# Sequence changes in a minibinder against a DUF5082 domain protein

The target was a DUF5082 domain-containing protein from Rummeliibacillus.

Target sequence (possibly a single domain): MSLAYYYALLREKQEQLRRLQACSNQLHLHQQEFIEYESNITQPTLSSKTWQGVLATKFDQTRHEQMLTKYRELDGQQFNSVYTVIAEKMSSLQSEISAIKEIIRSLEAARAAERAKSK

Starting binder sequence: NLIEAFKKIEETLAQLYEAAKSDPKLKKIIIKLIDAMIDILDVVDEDDDDKKEKEELKSQLKKLKKKFENSS

Structure prediction before any mutation:
Amino acid sequence: MSLAYYYALLREKQEQLRRLQACSNQLHLHQQEFIEYESNITQPTLSSKTWQGVLATKFDQTRHEQMLTKYRELDGQQFNSVYTVIAEKMSSLQSEISAIKEIIRSLEAARAAERAKSK
Amino acid sequence: NLIEAFKKIEETLAQLYEAAKSDPKLKKIIIKLIDAMIDILDVVDEDDDDKKEKEELKSQLKKLKKKFENSS
């Protein structure tokens, strides 16, 4: 396979890694926003005077507890799984890039040796 | 398995819909999360066997996003 093929493949893999890093940074940014919002869910939001005469029904209390359970499952478990997989994919891309660079170096050395023989 | 990890997140976000639909700020955060997930799926190469599952997941994410956007 030609040097031109491997240079094009290298460029493609480097761009893929750059785009994955950018997208992962955006996910992390929005997850931080999600984490910071959790405090608004865990604290009472009702006005003390207007709502003191209004008791939350058992149904409303159950709905709040279910929401907090799902919120924390997302934050503490599911997003951590995603970042682990993304890190593995980025590491795999970095390894592919290194391997392609070695192939290019080998092919360039072979081309230089062929040119030296014809002189 | 990125597709499996994102499927679990999509399911959990769908279960949050009834509680979140009355909270405009939380809705916006969830929509941003869904958009970021779709963007990652567009960047990551998939095996030929996973391509169908990836497109099904993207469709599910887009449907969920519209559900949050259309809630009042």

All structures and binding effects described here were predicted computationally, and none was measured.

## Design 1: K25P + I29F

With K25P + I29F, predicted binding was greatly reduced. Binder Lys25 had rested against target Tyr37, and binder Ile29 against target Glu33, Phe34 and Tyr37. The new complex could not be modelled reliably. Proline may have disturbed the start of helix 2, or phenylalanine may have been too bulky.

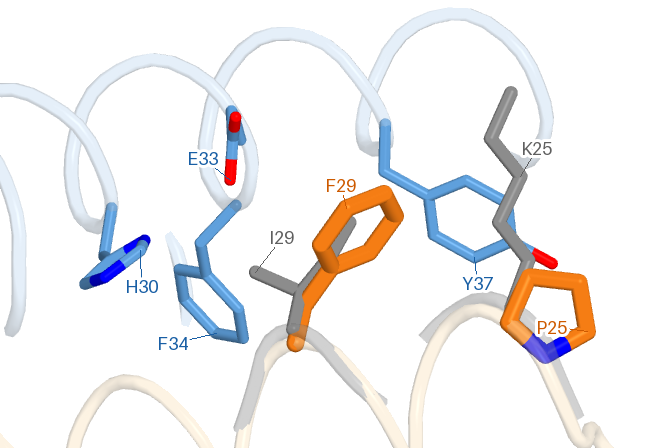
I29F and K25P near target His30, Glu33, Phe34 and Tyr37, with old side chains gray, new ones orange and target residues blue. Dashes in these pictures mark polar contacts in a single prediction; the text goes by what most predictions agree on, which may be fewer bonds.

## Design 2: D23H

D23H improved predicted binding and was carried forward into the parent sequence. Both the old and new loop residues lay against target Tyr37 and hydrogen-bonded to it, so the contacts did not explain the gain. A histidine ring may have suited this aromatic neighbor better than a charged carboxylate.

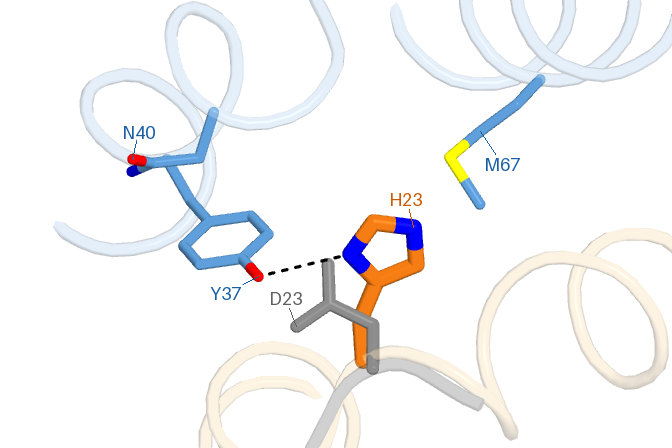
D23H with target Tyr37, Asn40 and Met67.

## Design 3: H23N

Predicted affinity was lower with H23N, so histidine stayed. Asparagine preserved both the contact and the hydrogen bond with target Tyr37. Since it was also uncharged, histidine's advantage probably involved the ring itself, beyond hydrogen bonding or removal of the original charge.

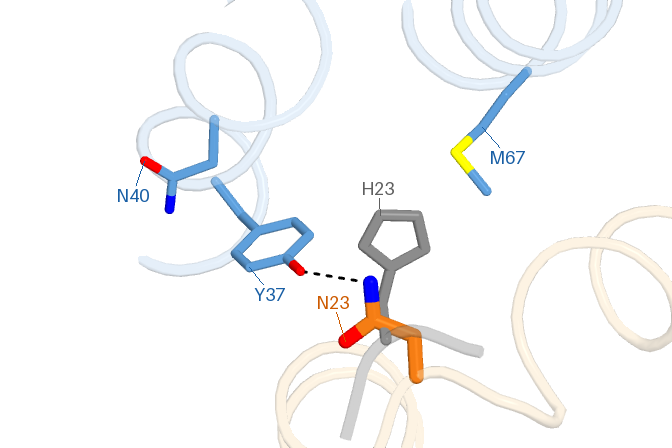
H23N with target Tyr37, Asn40 and Met67.

## Design 4: F6M + D50E

F6M + D50E was computed to be favorable, and both changes were kept. Binder Met6 contacted target Val82 as phenylalanine had, while position 50 in helix 3 had no lasting target contact before or after. Binder Ala5 reached target Ser81, and binder Asp45 lost its hydrogen bond to target Gln16. Flexible methionine may have let helix 1 settle better, though neither change was tested alone.

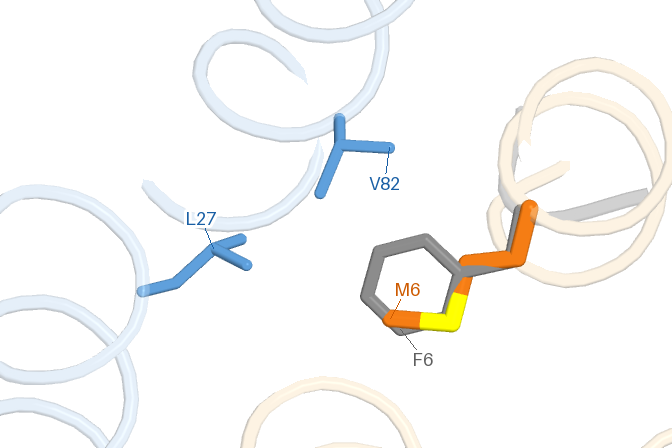
F6M with target Leu27 and Val82.

## Design 5: Q15E + A19S + L33I + V43I

Predicted binding was stronger with Q15E + A19S + L33I + V43I, which became the parent sequence. Binder Glu15 replaced a hydrogen bond to target Lys70 with a salt bridge, although it sat near the like charge of target Glu73. Binder Ser19 stayed against target Met67.

On helix 2, Ile33 retained target His30, Phe34 and Phe79 but lost Gln31. Binder Ile43 kept target Arg19 and Leu20, adding Cys23 and a backbone hydrogen bond to Gln16. Binder Ile30 and Val44 also reached target Phe34 and Leu20, respectively. Charge pairing and broader hydrophobic contact could both have contributed.

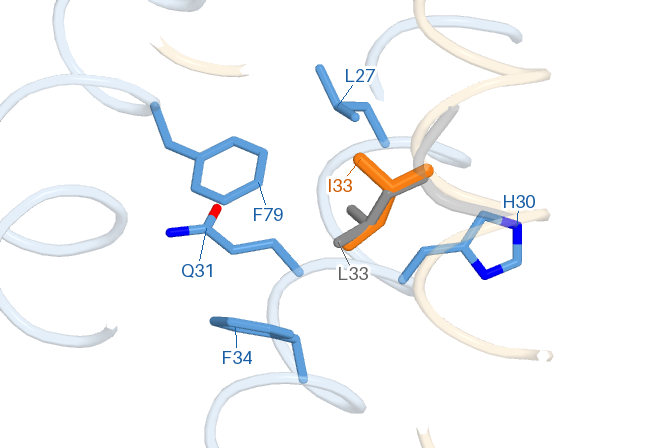
L33I with target Leu27, His30, Gln31, Phe34 and Phe79.

## Design 6: M6L + E15G + L26G + D49A

M6L + E15G + L26G + D49A made predicted binding much weaker. Binder Gly15 lost the salt bridge to target Lys70. Where binder Leu26 had covered target Phe34 and Tyr37, glycine only grazed Tyr37. Binder Leu6 still met target Val82, and position 49 remained outside the interface. The glycines were the likeliest cause, since they removed interacting side chains and tend to destabilize helices.

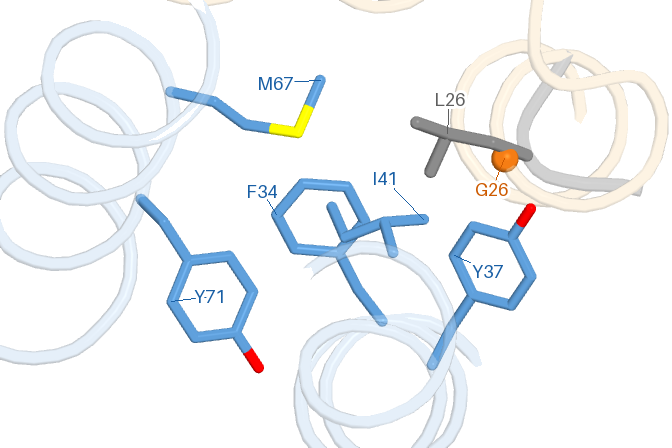
L26G with target Phe34, Tyr37, Ile41, Met67 and Tyr71.

## Design 7: L2I + K25D

The pair L2I + K25D was computed to be unfavorable. Binder Ile2 kept target Val85 and added Val82, and binder Asp25 stayed against target Tyr37, but binder Val44 lost target Leu20. These shifts offered no clear explanation. Both new residues favor helices less than those they replaced, which may have mattered.

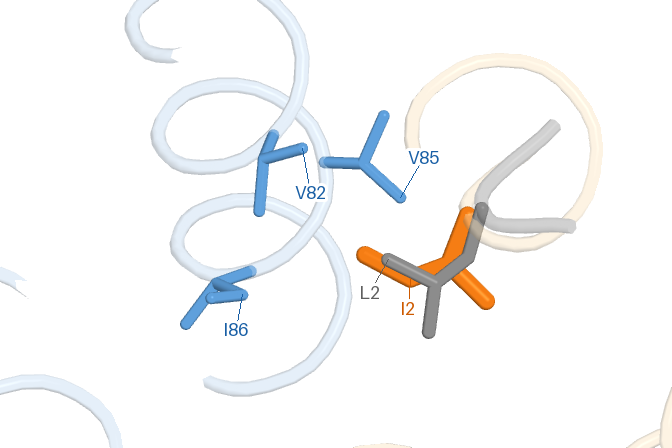
L2I with target Val82, Val85 and Ile86.

## Design 8: L2E + E15L

Predicted affinity was far lower with L2E + E15L. Binder Glu2 remained on target Val85 and formed a salt bridge with target Lys89, whereas binder Leu15 touched target Lys70 without pairing with its charge. Binder Ile43 lost its backbone hydrogen bond to target Gln16, and binder Val44 lost target Leu20. The new salt bridge apparently could not offset these losses or the cost of placing a charge against valine.

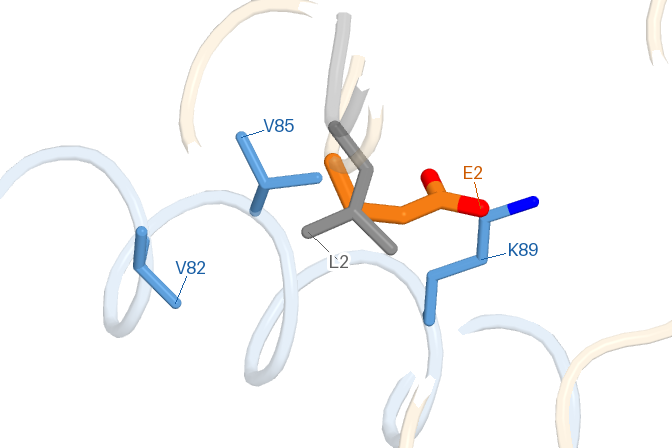
L2E with target Val82, Val85 and Lys89.

## Design 9: L13Y + L26W + K32H + V44D

L13Y + L26W + K32H + V44D sharply reduced predicted binding. Binder Leu13 had only brushed target Leu74, while tyrosine met target Phe34, Leu74 and Phe79. Binder Trp26 kept target Phe34 but traded Tyr37 for Ile41 and Met67, and binder His23 lost Tyr37 too. The larger rings may have crowded the interface. Binder His32 stayed on target His30, while binder Asp44 lost target Leu20 and scarcely reached Lys89.

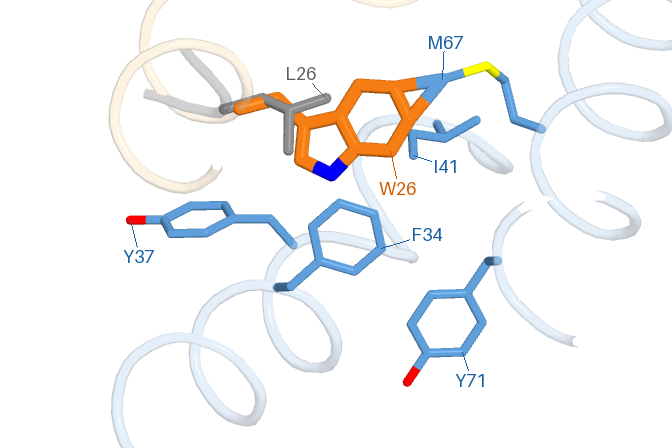
L26W with target Phe34, Tyr37, Ile41, Met67 and Tyr71.

## Design 10: M6N + T12Y + S19Y + I30V

M6N + T12Y + S19Y + I30V was computed to be strongly unfavorable, and no dependable bound structure emerged. In the parent sequence, Thr12 had contacted target Lys70 and Leu74 and hydrogen-bonded to Gln78. Binder Met6, Ser19 and Ile30 had met target Val82, Met67 and Phe34, respectively. Tyrosines may have overfilled small sites, while asparagine and valine offered less hydrophobic surface.

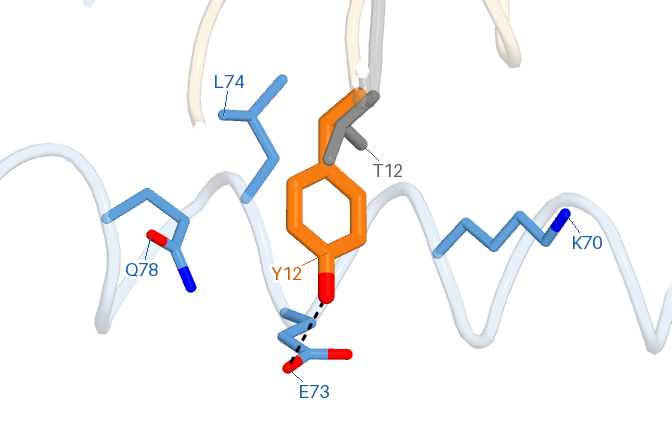
T12Y with target Lys70, Glu73, Leu74 and Gln78.

## Design 11: A5N + L26D

Predicted binding was much weaker after A5N + L26D. Binder Asn5 kept target Ser81 but lost Val82. Binder Asp26 stayed beside target Tyr37 and hydrogen-bonded to Tyr71, but gave up Phe34. Nearby, binder Ser19 and His23 no longer rested against target Met67 and Tyr37. Putting a carboxylate in this aromatic patch probably cost more than the hydrogen bond returned.

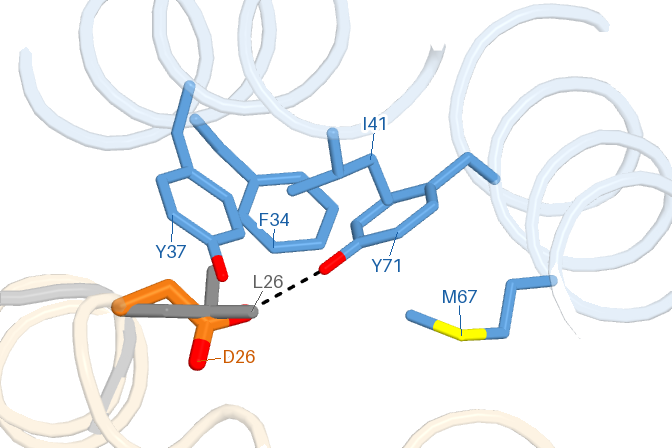
L26D with target Phe34, Tyr37, Ile41, Met67 and Tyr71.

## Design 12: L13H + K32T

L13H + K32T gave far lower predicted affinity. Binder His13 contacted target Leu74 more fully than leucine had, and binder Thr32 kept target His30. Binder Ile43 lost its backbone hydrogen bond to target Gln16, but the contacts did not account for so large an effect. A polar histidine may have been poorly suited to the hydrophobic surroundings.

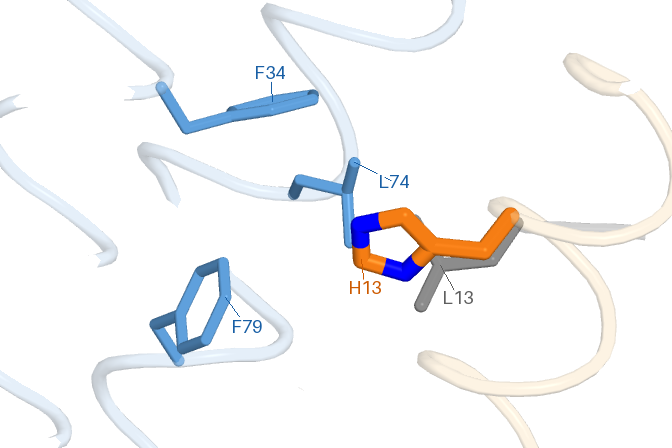
L13H with target Phe34, Leu74 and Phe79.

## Design 13: K25M

K25M left predicted binding essentially unchanged, and lysine was retained. Methionine lay against target Tyr37 just as lysine had, suggesting that this contact relied on a long, flexible side chain and did not need a positive charge.

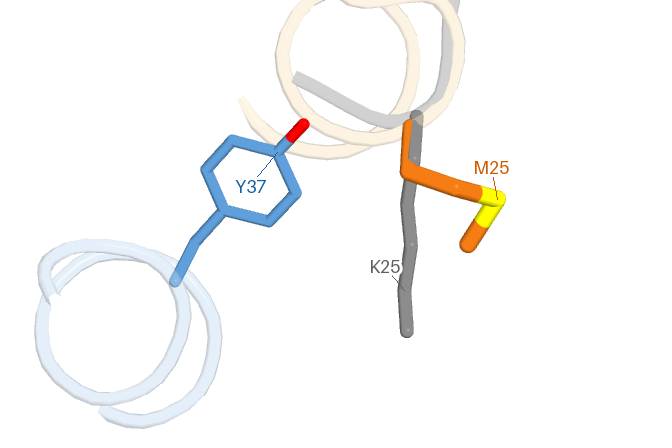
K25M with target Tyr37.

## Design 14: K8I + E15A + L26R + I33Y

For K8I + E15A + L26R + I33Y, predicted binding was greatly reduced, and the binder's placement was too uncertain to assign contacts. Binder Lys8 had contacted target Gln78, and binder Glu15 had formed a salt bridge to target Lys70 that alanine could not make. Binder Leu26 and Ile33 had both met target Phe34, where arginine's charge or tyrosine's bulk may have been hard to accommodate.

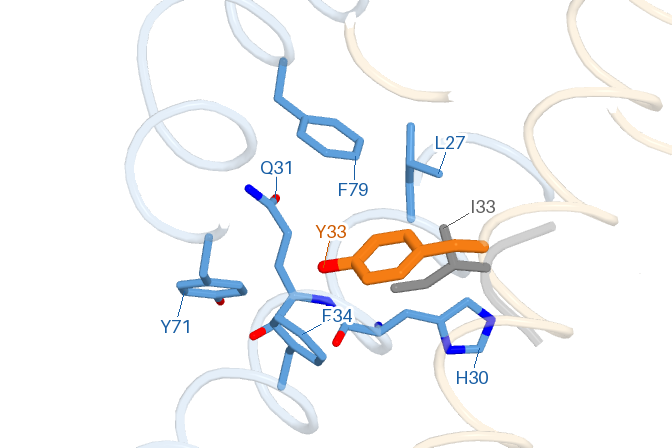
I33Y with target Leu27, His30, Gln31, Phe34, Tyr71 and Phe79.

## Design 15: A5Q + V44R

Predicted affinity was about the same with A5Q + V44R, so neither change was kept. Binder Gln5 preserved the contacts with target Ser81 and Val82, while binder Arg44 lost valine's contacts with target Leu20 and Lys89. Among other shifts, binder Leu26 gained target Tyr71 and binder Ile43 lost its hydrogen bond to target Gln16. The lost interactions were perhaps dispensable, or were offset by gains.

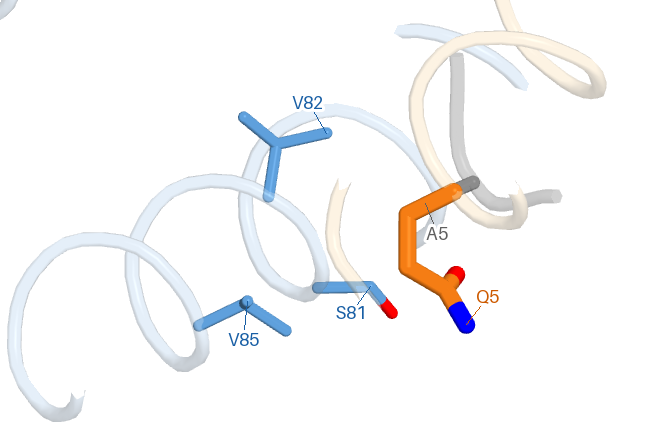
A5Q with target Ser81, Val82 and Val85.

## Design 16: A5E + A20I

A5E + A20I improved predicted binding, and both changes were kept. Binder Glu5 contacted target Ser81 and Val82 as alanine had. Binder Ala20 had made no lasting contact, but isoleucine reached target Tyr71, which also gained a contact with binder Leu16 and a hydrogen bond with binder Ser19.

Binder His23 gained target Ile41 while losing its hydrogen bond to Tyr37. Binder Leu16 left target Phe34, and binder Glu15 held target Lys70 by the salt bridge alone. Closer packing around Tyr71 was a plausible source of the gain, although A20I was not tested separately.

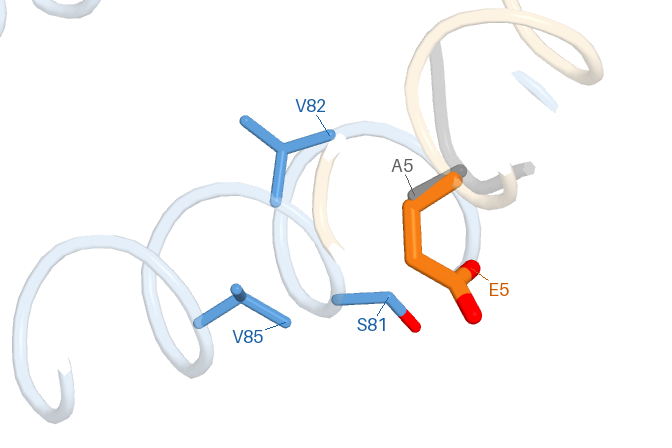
A5E with target Ser81, Val82 and Val85.

## The resulting binder

Design 16 was the best overall, with much stronger predicted binding than the start. It carried A5E + F6M + Q15E + A19S + A20I + D23H + L33I + V43I + D50E, and its interface was modelled with confidence.

Final binder sequence: NLIEEMKKIEETLAELYESIKSHPKLKKIIIKIIDAMIDILDIVDEDDDEKKEKEELKSQLKKLKKKFENSS

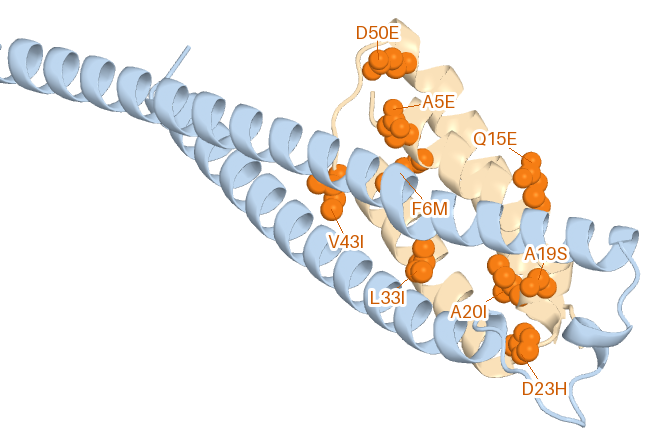
The whole final complex, with the target pale blue, the binder pale orange and side chains that differ from the start as orange spheres.

## What the predictions favored

The predictions favored aliphatic side chains on two binder helices, matched to the target's hydrophobic and aromatic surface. On helix 1, Leu2, Met6 and Ile9 covered the target patch of Leu74, Phe79, Val82 and Val85, while binder Leu16 and Ile20 met target Tyr71. On helix 2, Leu26, Ile29, Ile30 and Ile33 surrounded target Phe34, and binder Ala36, Ile40 and Ile43 continued along target Leu27, Cys23 and Leu20.

Favored polar residues had specific partners: small hydroxyl side chains at binder positions 12 and 19 for target Gln78 and Tyr71, and glutamate at 15 for target Lys70. Histidine was preferred over aspartate or asparagine at binder position 23, the only gain isolated by single changes. Binder position 25 accepted lysine or methionine.

The predictions argued against glycine or proline in the contacting helices, large aromatics in place of smaller interface residues, and polar or charged replacements for binder Leu2, Met6, Leu13 and Leu26, although all of these were tested alongside other changes. Every design that replaced Leu13 or Leu26 had much weaker predicted binding, even when it added contacts, so leucine remained the best-supported choice at both positions.